# Mutating a minibinder against a fungal ABM domain-containing protein

The target is an ABM domain-containing protein from Basidiomycota.

Target sequence: MVYTIIVHLKAKDLDSAEKIAWKLVDAATVYRKDKEQLGWLVHRDPKDPLKFAIVERFVNEASQKYHLENPYWLTFDPYVIPLLDGPMDLTRWEELPVPEPNQDSFEAGQKAQ

Starting binder: GIDMAKVSVEELKLLRDKAAESGFDNDFNTARYYIIKVKKGDKALKKKAREAYDSLRRKLGLN

Predicted structure:
Amino acid sequence: MVYTIIVHLKAKDLDSAEKIAWKLVDAATVYRKDKEQLGWLVHRDPKDPLKFAIVERFVNEASQKYHLENPYWLTFDPYVIPLLDGPMDLTRWEELPVPEPNQDSFEAGQKAQ
Amino acid sequence: GIDMAKVSVEELKLLRDKAAESGFDNDFNTARYYIIKVKKGDKALKKKAREAYDSLRRKLGLN
Repeated sequence: MVYTIIVHLKAKDLDSAEKIAWKLVDAATVYRKDKEQLGWLVHRDPKDPLKFAIVERFVNEASQKYHLENPYWLTFDPYVIPLLDGPMDLTRWEELPVPEPNQDSFEAGQKAQ
Repeated sequence: GIDMAKVSVEELKLLRDKAAESGFDNDFNTARYYIIKVKKGDKALKKKAREAYDSLRRKLGLN
């Protein structure tokens, strides 16, 4: 069952927000390569430029061990935490199974690219 | 010293580790946040760090 972590962050000011945005994108390029990582997705709130969200999807709950073994956090935490207005908020989820669409219709979508 | 309102980085590290042991993710993140902010010498946050420390101690039953 896909295991999901959702993290919310708030920057202390607009300059910090731009640095956080850059660091989140950099982190995504690293963490998306982790074993059994299904997505490490970074988002900015469209109504509040100080707010961000990270969605981290793993093959299962045990898969997060590979993310925790990645030393990238040694550069992420010291860079990001000073820029925040408050601690990160973290929640854990199990993705509800949604039936797969017909594979033939998937081919039609690919032609658009 | 006599300045008992202040929380040390070492006290915050102990609470961070205890929160991690207990599976309290947001308390863990709160402790990490204040460890780094206090290390950077942000005096305005020492009071908030003390409040977070006291709150976490009560939650963990440590008083």

Every structure and every effect on binding described here is a computer prediction rather than a measurement.

## Round 1: N to M at position 26, N to D at position 29

Problem: How do these mutations in the binder's helix 2 affect binding?

Solution: They are predicted to weaken it greatly, and the starting design remains the running best. Binder N26 originally hydrogen-bonds to target D89 and the L90 backbone, which methionine's side chain cannot do. N29 only grazes the target. The variant has no reliable docked position, so explanations are tentative.

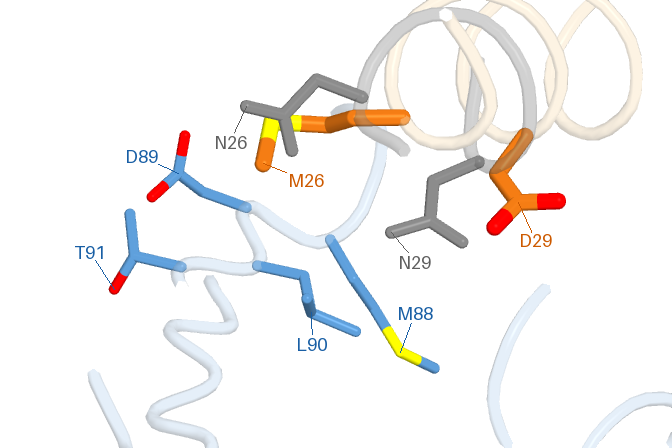
N to M at position 26 and N to D at position 29, overlaid on the earlier pose near target D89 and L90, with old side chains gray, new ones orange and target residues blue. Each close-up shows one of several predicted models, with close polar atoms joined by dashes; only those that persist from model to model count as bonds in the text.

## Round 2: D to L at position 25, R to H at position 32, Y to F at position 33

Problem: What follows from these helix 2 mutations?

Solution: The variant is predicted to bind far more tightly and becomes the running best. L25 gives up a salt bridge to target R92 but still touches L90. H32 trades a salt bridge with target D77 for a hydrogen bond and packs against W73, D77 and I81. F33 keeps tyrosine's packing without its hydrogen bonds, while binder K13 and R16 gain contacts with target W73 and L68, respectively. Broader packing may outweigh the lost polar contacts, though no mutation is isolated.

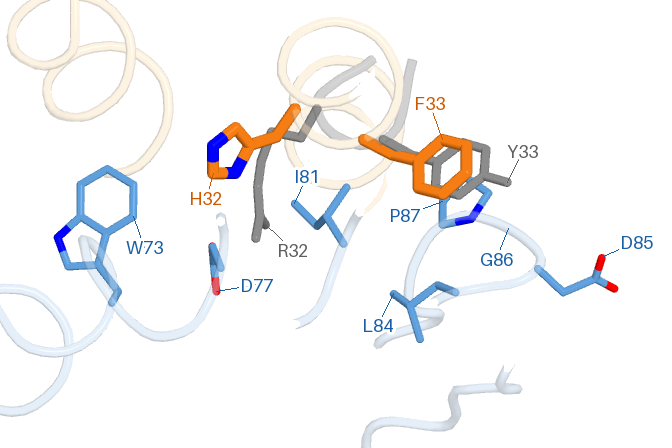
Y to F at position 33 and R to H at position 32, with target W73, D77, I81 and P87.

## Round 3: F to Y at position 33, K to Y at position 46

Problem: Do tyrosines in helices 2 and 3 change anything?

Solution: They are predicted to be tolerated, with no clear gain, so the running best stands. Y33 regains hydrogen bonds to the backbone of target L84 and G86, while position 46 makes no lasting contact either way. Added hydrogen bonds need not improve a design.

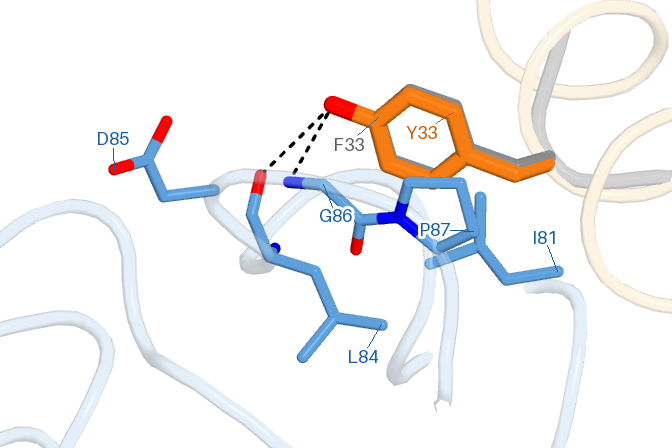
F to Y at position 33, with target I81, L84, G86 and P87.

## Round 4: A to V at position 20, N to K at position 26, I to R at position 36

Problem: How does this combination across helices 1 and 2 fare?

Solution: It comes out far behind in the prediction and is dropped. V20 reaches target L68, but K26 loses asparagine's hold on L90, and R36 loses P82 while keeping P78 and I81. A charged side chain probably suits that nonpolar patch poorly.

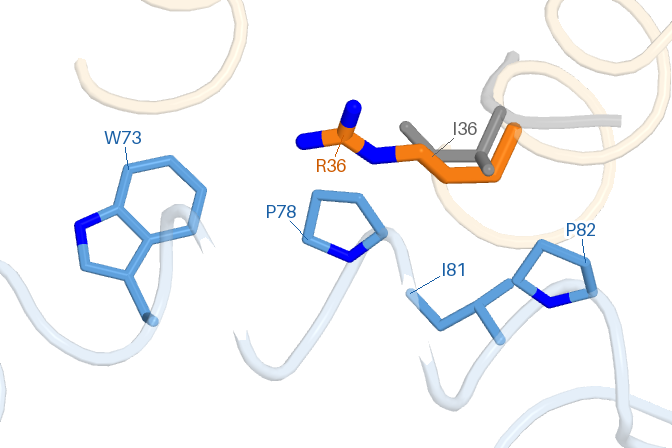
I to R at position 36, with target P78, I81 and P82.

## Round 5: K to Y at position 13, N to Y at position 26

Problem: What do these aromatic rings in helices 1 and 2 bring?

Solution: They are expected to hurt badly and are not kept. Y13 adds target L74 to the existing W73 contact, but Y26 merely brushes the target's strand. Losing the hydrogen bond to its L90 backbone is the likelier cost.

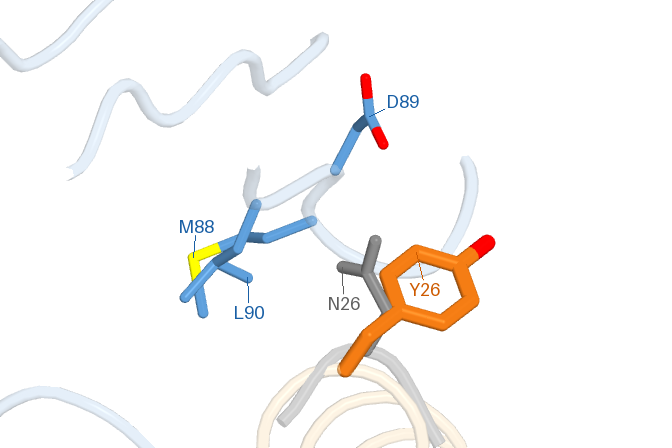
N to Y at position 26, with target M88, D89 and L90.

## Round 6: G to E at position 23, N to M at position 29, T to M at position 30

Problem: What happens when a loop and helix 2 change together?

Solution: Predicted binding is about level, leaving the running best unchanged. M29 swaps a hydrogen bond to the target M88 backbone for packing, M30 touches P87 as threonine does, and E23 finds no steady partner. These positions appear permissive.

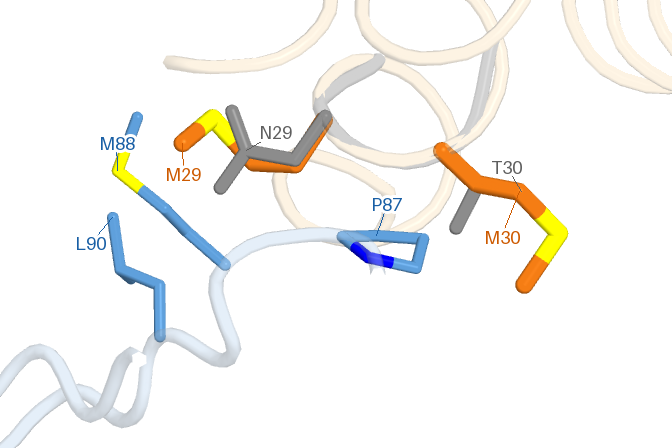
N to M at position 29 and T to M at position 30, with target P87 and M88.

## Round 7: D to I at position 17, F to Y at position 33

Problem: How does this pair in helices 1 and 2 compare?

Solution: It comes out ahead in the prediction and becomes the running best. Y33's hydroxyl bonds to the backbone of target L84 and G86, while I17 makes no steady contact. Binder K13, A20 and F28 newly pack against target L74, L68 and W73, respectively. The same tyrosine brings no clear gain in round 3, so I17 may contribute indirectly, perhaps by settling helix 1.

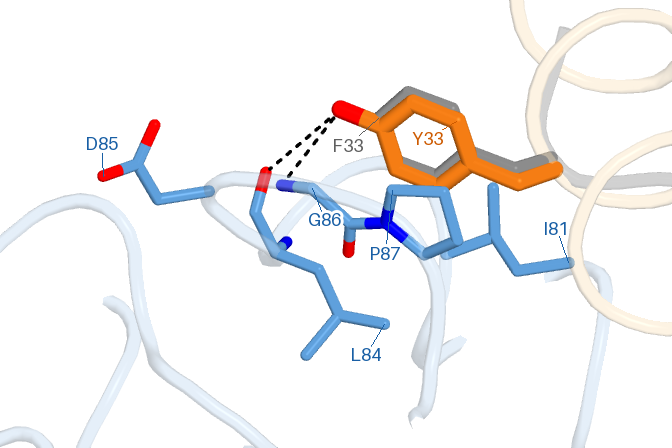
F to Y at position 33, with target I81, L84, G86 and P87.

## Round 8: A to L at position 20, L to F at position 25, H to A at position 32

Problem: What comes of resizing these side chains in helices 1 and 2?

Solution: The variant is predicted to bind more weakly and is set aside. L20 and F25 keep their respective target partners, L68 and L90. A32 loses histidine's packing and its hydrogen bond to target D77, a plausible cause, and binder R16 loses its bond to the target L68 backbone.

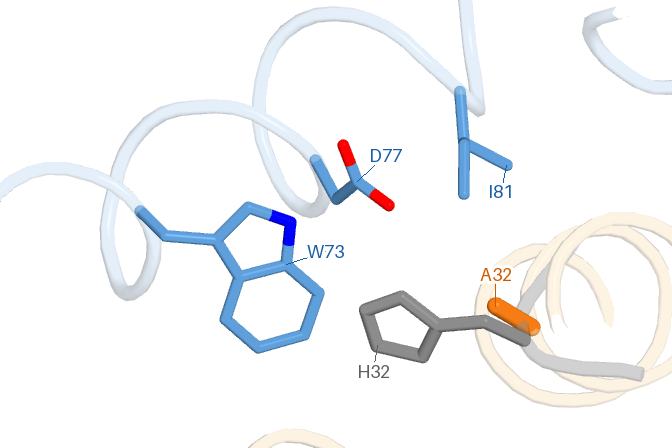
H to A at position 32, with target W73, D77 and I81.

## Round 9: F to H at position 28, K to I at position 37

Problem: Does helix 2 benefit from these mutations?

Solution: No, they are predicted to weaken binding, and the running best stays. H28 still touches target W73, and I37 still touches I81, so their contacts explain little. Elsewhere, binder A20 loses target L68 and binder Y33 loses its bond to target L84, suggesting a poorer overall fit.

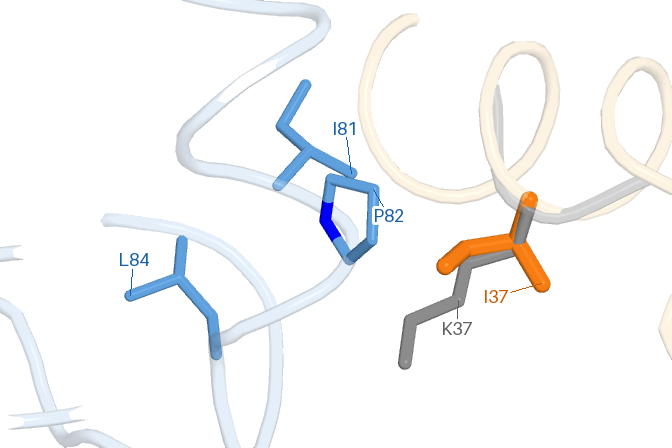
K to I at position 37, with target I81, P82 and L84.

## Round 10: R to I at position 16, F to I at position 28, I to Q at position 36

Problem: What is the effect of these mutations in helices 1 and 2?

Solution: They are predicted to be highly damaging and are discarded. I16 loses arginine's packing and backbone hydrogen bond at target L68. I28 no longer reaches target W73, and polar Q36 keeps I81 but loses P78 and P82. Any of these losses could matter.

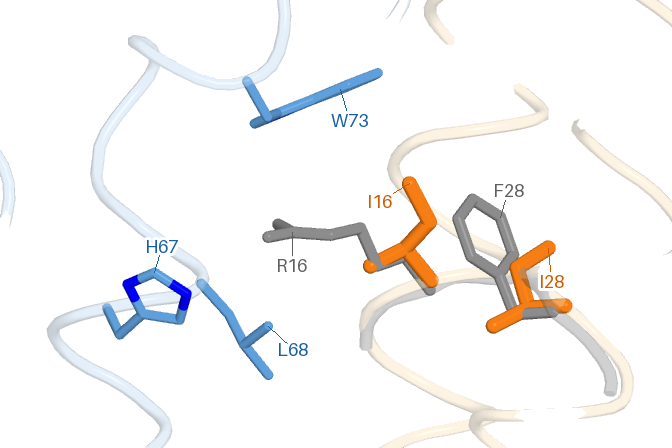
R to I at position 16 and F to I at position 28, with target L68 and W73.

## Round 11: K to R at position 13, L to F at position 25, I to V at position 36

Problem: How do these like-for-like mutations in helices 1 and 2 perform?

Solution: The prediction is roughly a tie, so the running best holds. R13 loses target L74, F25 adds L68 to L90, and V36 keeps I81 and P82 but not P78. Preserving each side chain's chemical character may keep the trade even.

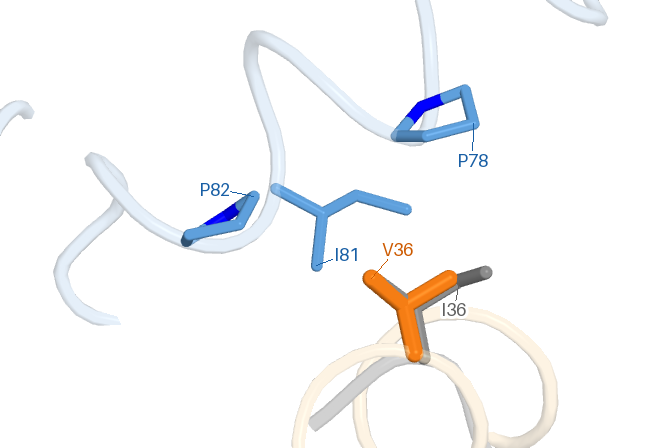
I to V at position 36, with target P78, I81 and P82.

## Round 12: L to G at position 25, Y to K at position 33

Problem: What do glycine and lysine do in helix 2?

Solution: They are expected to hurt severely and are not carried forward. No dependable pose emerges. Glycine removes the side chain that meets target L90 and may loosen the helix, while lysine lacks the ring that lies against target I81, G86 and P87.

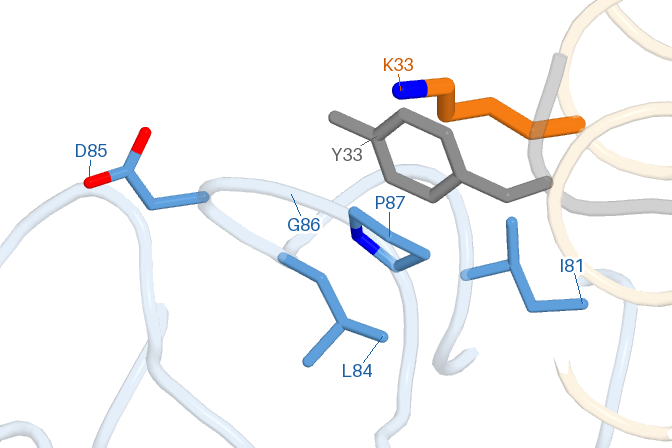
Y to K at position 33, with target I81, G86 and P87.

## Round 13: R to P at position 16, N to G at position 29, Y to T at position 33

Problem: How does the binder respond to these mutations in helices 1 and 2?

Solution: It is predicted to bind much more weakly, so the running best remains. P16 loses target L68, and T33 touches I81 and P87 without tyrosine's backbone hydrogen bonds. Position 29 has little contact to lose, but glycine and proline both tend to destabilize helices.

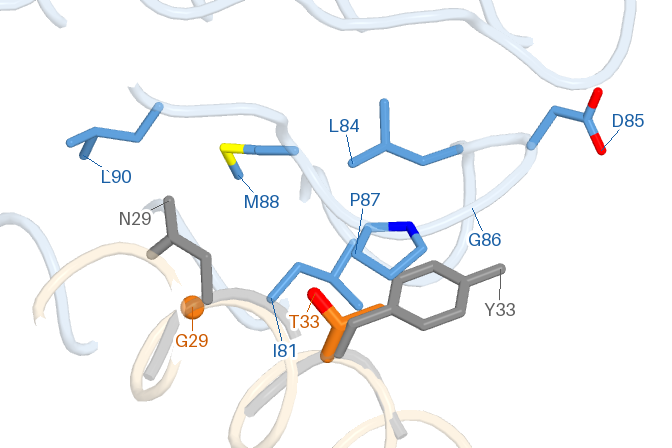
Y to T at position 33 and N to G at position 29, with target I81, P87 and M88.

## Round 14: L to F at position 25, Y to M at position 33, Y to N at position 34

Problem: Where does this helix 2 combination land?

Solution: It comes out behind in the prediction and is dropped. F25 keeps target L90 and is tolerated in round 11, which points toward the other mutations. M33 preserves tyrosine's packing partners but has neither ring nor hydroxyl, and N34 loses target P87.

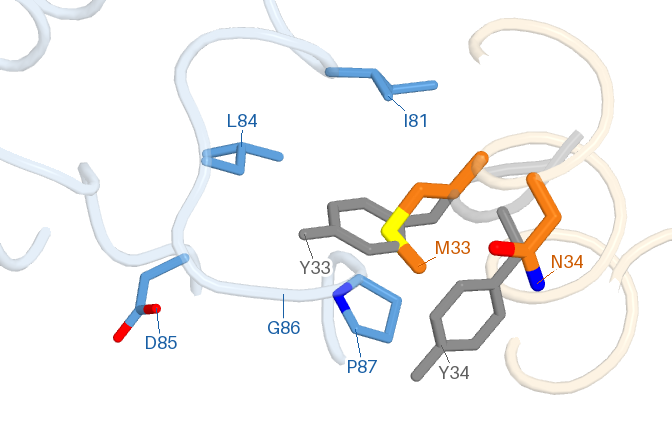
Y to M at position 33 and Y to N at position 34, with target I81, G86 and P87.

## Round 15: G to Y at position 23, Y to M at position 34, I to R at position 36

Problem: What results from these loop and helix 2 mutations?

Solution: Binding is predicted to weaken sharply, and the running best stands. Y23 hydrogen-bonds to target E61 and packs against R92, but the binder shifts. M34 loses target P87, and R36 only skims P78. The new contacts apparently cannot replace the established nonpolar ones.

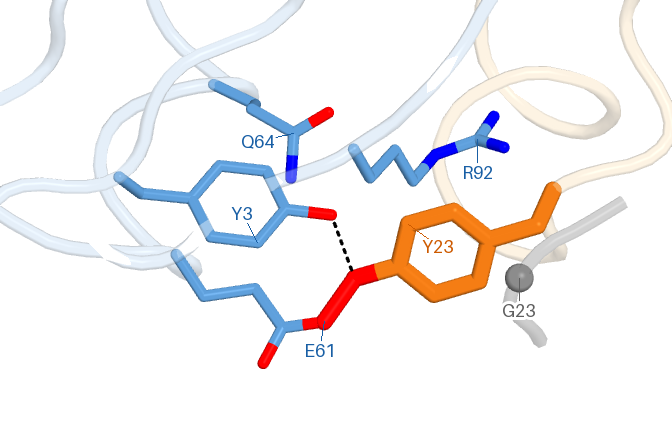
G to Y at position 23, with target E61 and R92.

## Round 16: L to F at position 12, R to Q at position 16

Problem: Are these helix 1 mutations advantageous?

Solution: They are expected to hurt and are not kept. F12, like leucine, hardly reaches target W73. Q16 still touches target L68 but loses the backbone hydrogen bond and the W73 contact, suggesting that arginine's reach matters.

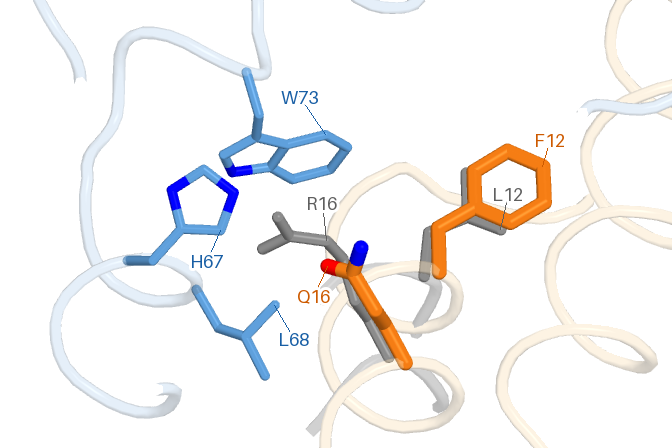
R to Q at position 16 and L to F at position 12, with target L68 and W73.

## Round 17: L to N at position 12, Y to S at position 33, Y to Q at position 34

Problem: How do polar side chains fare at these sites in helices 1 and 2?

Solution: They fall far behind in the prediction and are discarded. N12 stays marginal at target W73, S33 retains only I81, and Q34 loses P87. Serine has a hydroxyl but is probably too short to place it where tyrosine does.

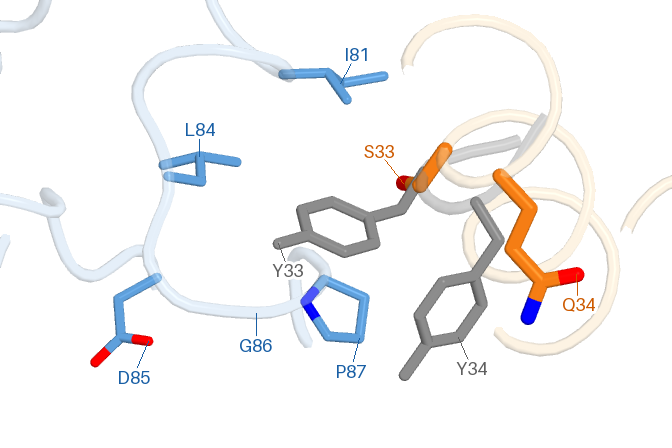
Y to S at position 33 and Y to Q at position 34, with target I81, G86 and P87.

## Round 18: L to V at position 12, R to T at position 16, N to I at position 26

Problem: What do these branched side chains do in helices 1 and 2?

Solution: They are predicted to be very damaging, leaving the running best in place. V12 gains packing against target W73, but T16 scarcely reaches L68, and I26 touches L90 without hydrogen bonding. Losing these bonds to the target backbone probably outweighs the gain.

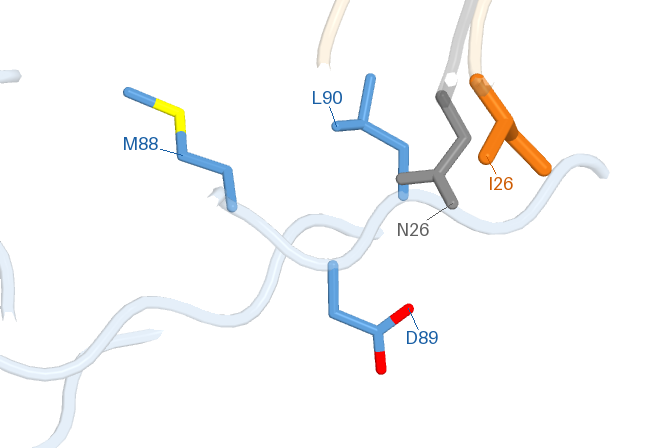
N to I at position 26, with target M88, D89 and L90.

## The overall best design

The round 7 design is the overall best, predicted to bind far more tightly than the start, with a confidently modelled interface. It carries D to I at position 17, D to L at position 25 and R to H at position 32; position 33 is back to tyrosine.

Final binder: GIDMAKVSVEELKLLRIKAAESGFLNDFNTAHYYIIKVKKGDKALKKKAREAYDSLRRKLGLN

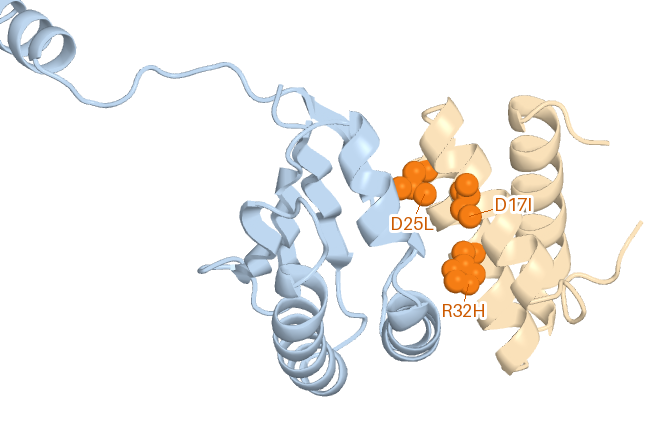
The final complex, with the target pale blue, the binder pale orange and side chains that differ from the start as orange spheres.

## What this target wants from a binder

Because mutations always come in groups, these preferences are inferences. The predictions favor an aromatic ring at binder position 33 against target I81, G86 and P87, with Y34 also covering P87. They favor H32 beside target W73, D77 and I81, and F28 against W73. Position 36 suits isoleucine or valine near target I81 and P82, and position 25 suits leucine or phenylalanine against target L90.

The predictions also favor keeping binder R16 and N26, which hydrogen-bond to the backbone of target L68 and L90, respectively; every variant replacing either falls behind. Positions 23, 29, 30 and 46 accept some change.

They disfavor charged or polar side chains at position 36, small or charged ones at position 33, alanine at position 32, glycine or proline within the helices, and new contacts gained at the expense of this core.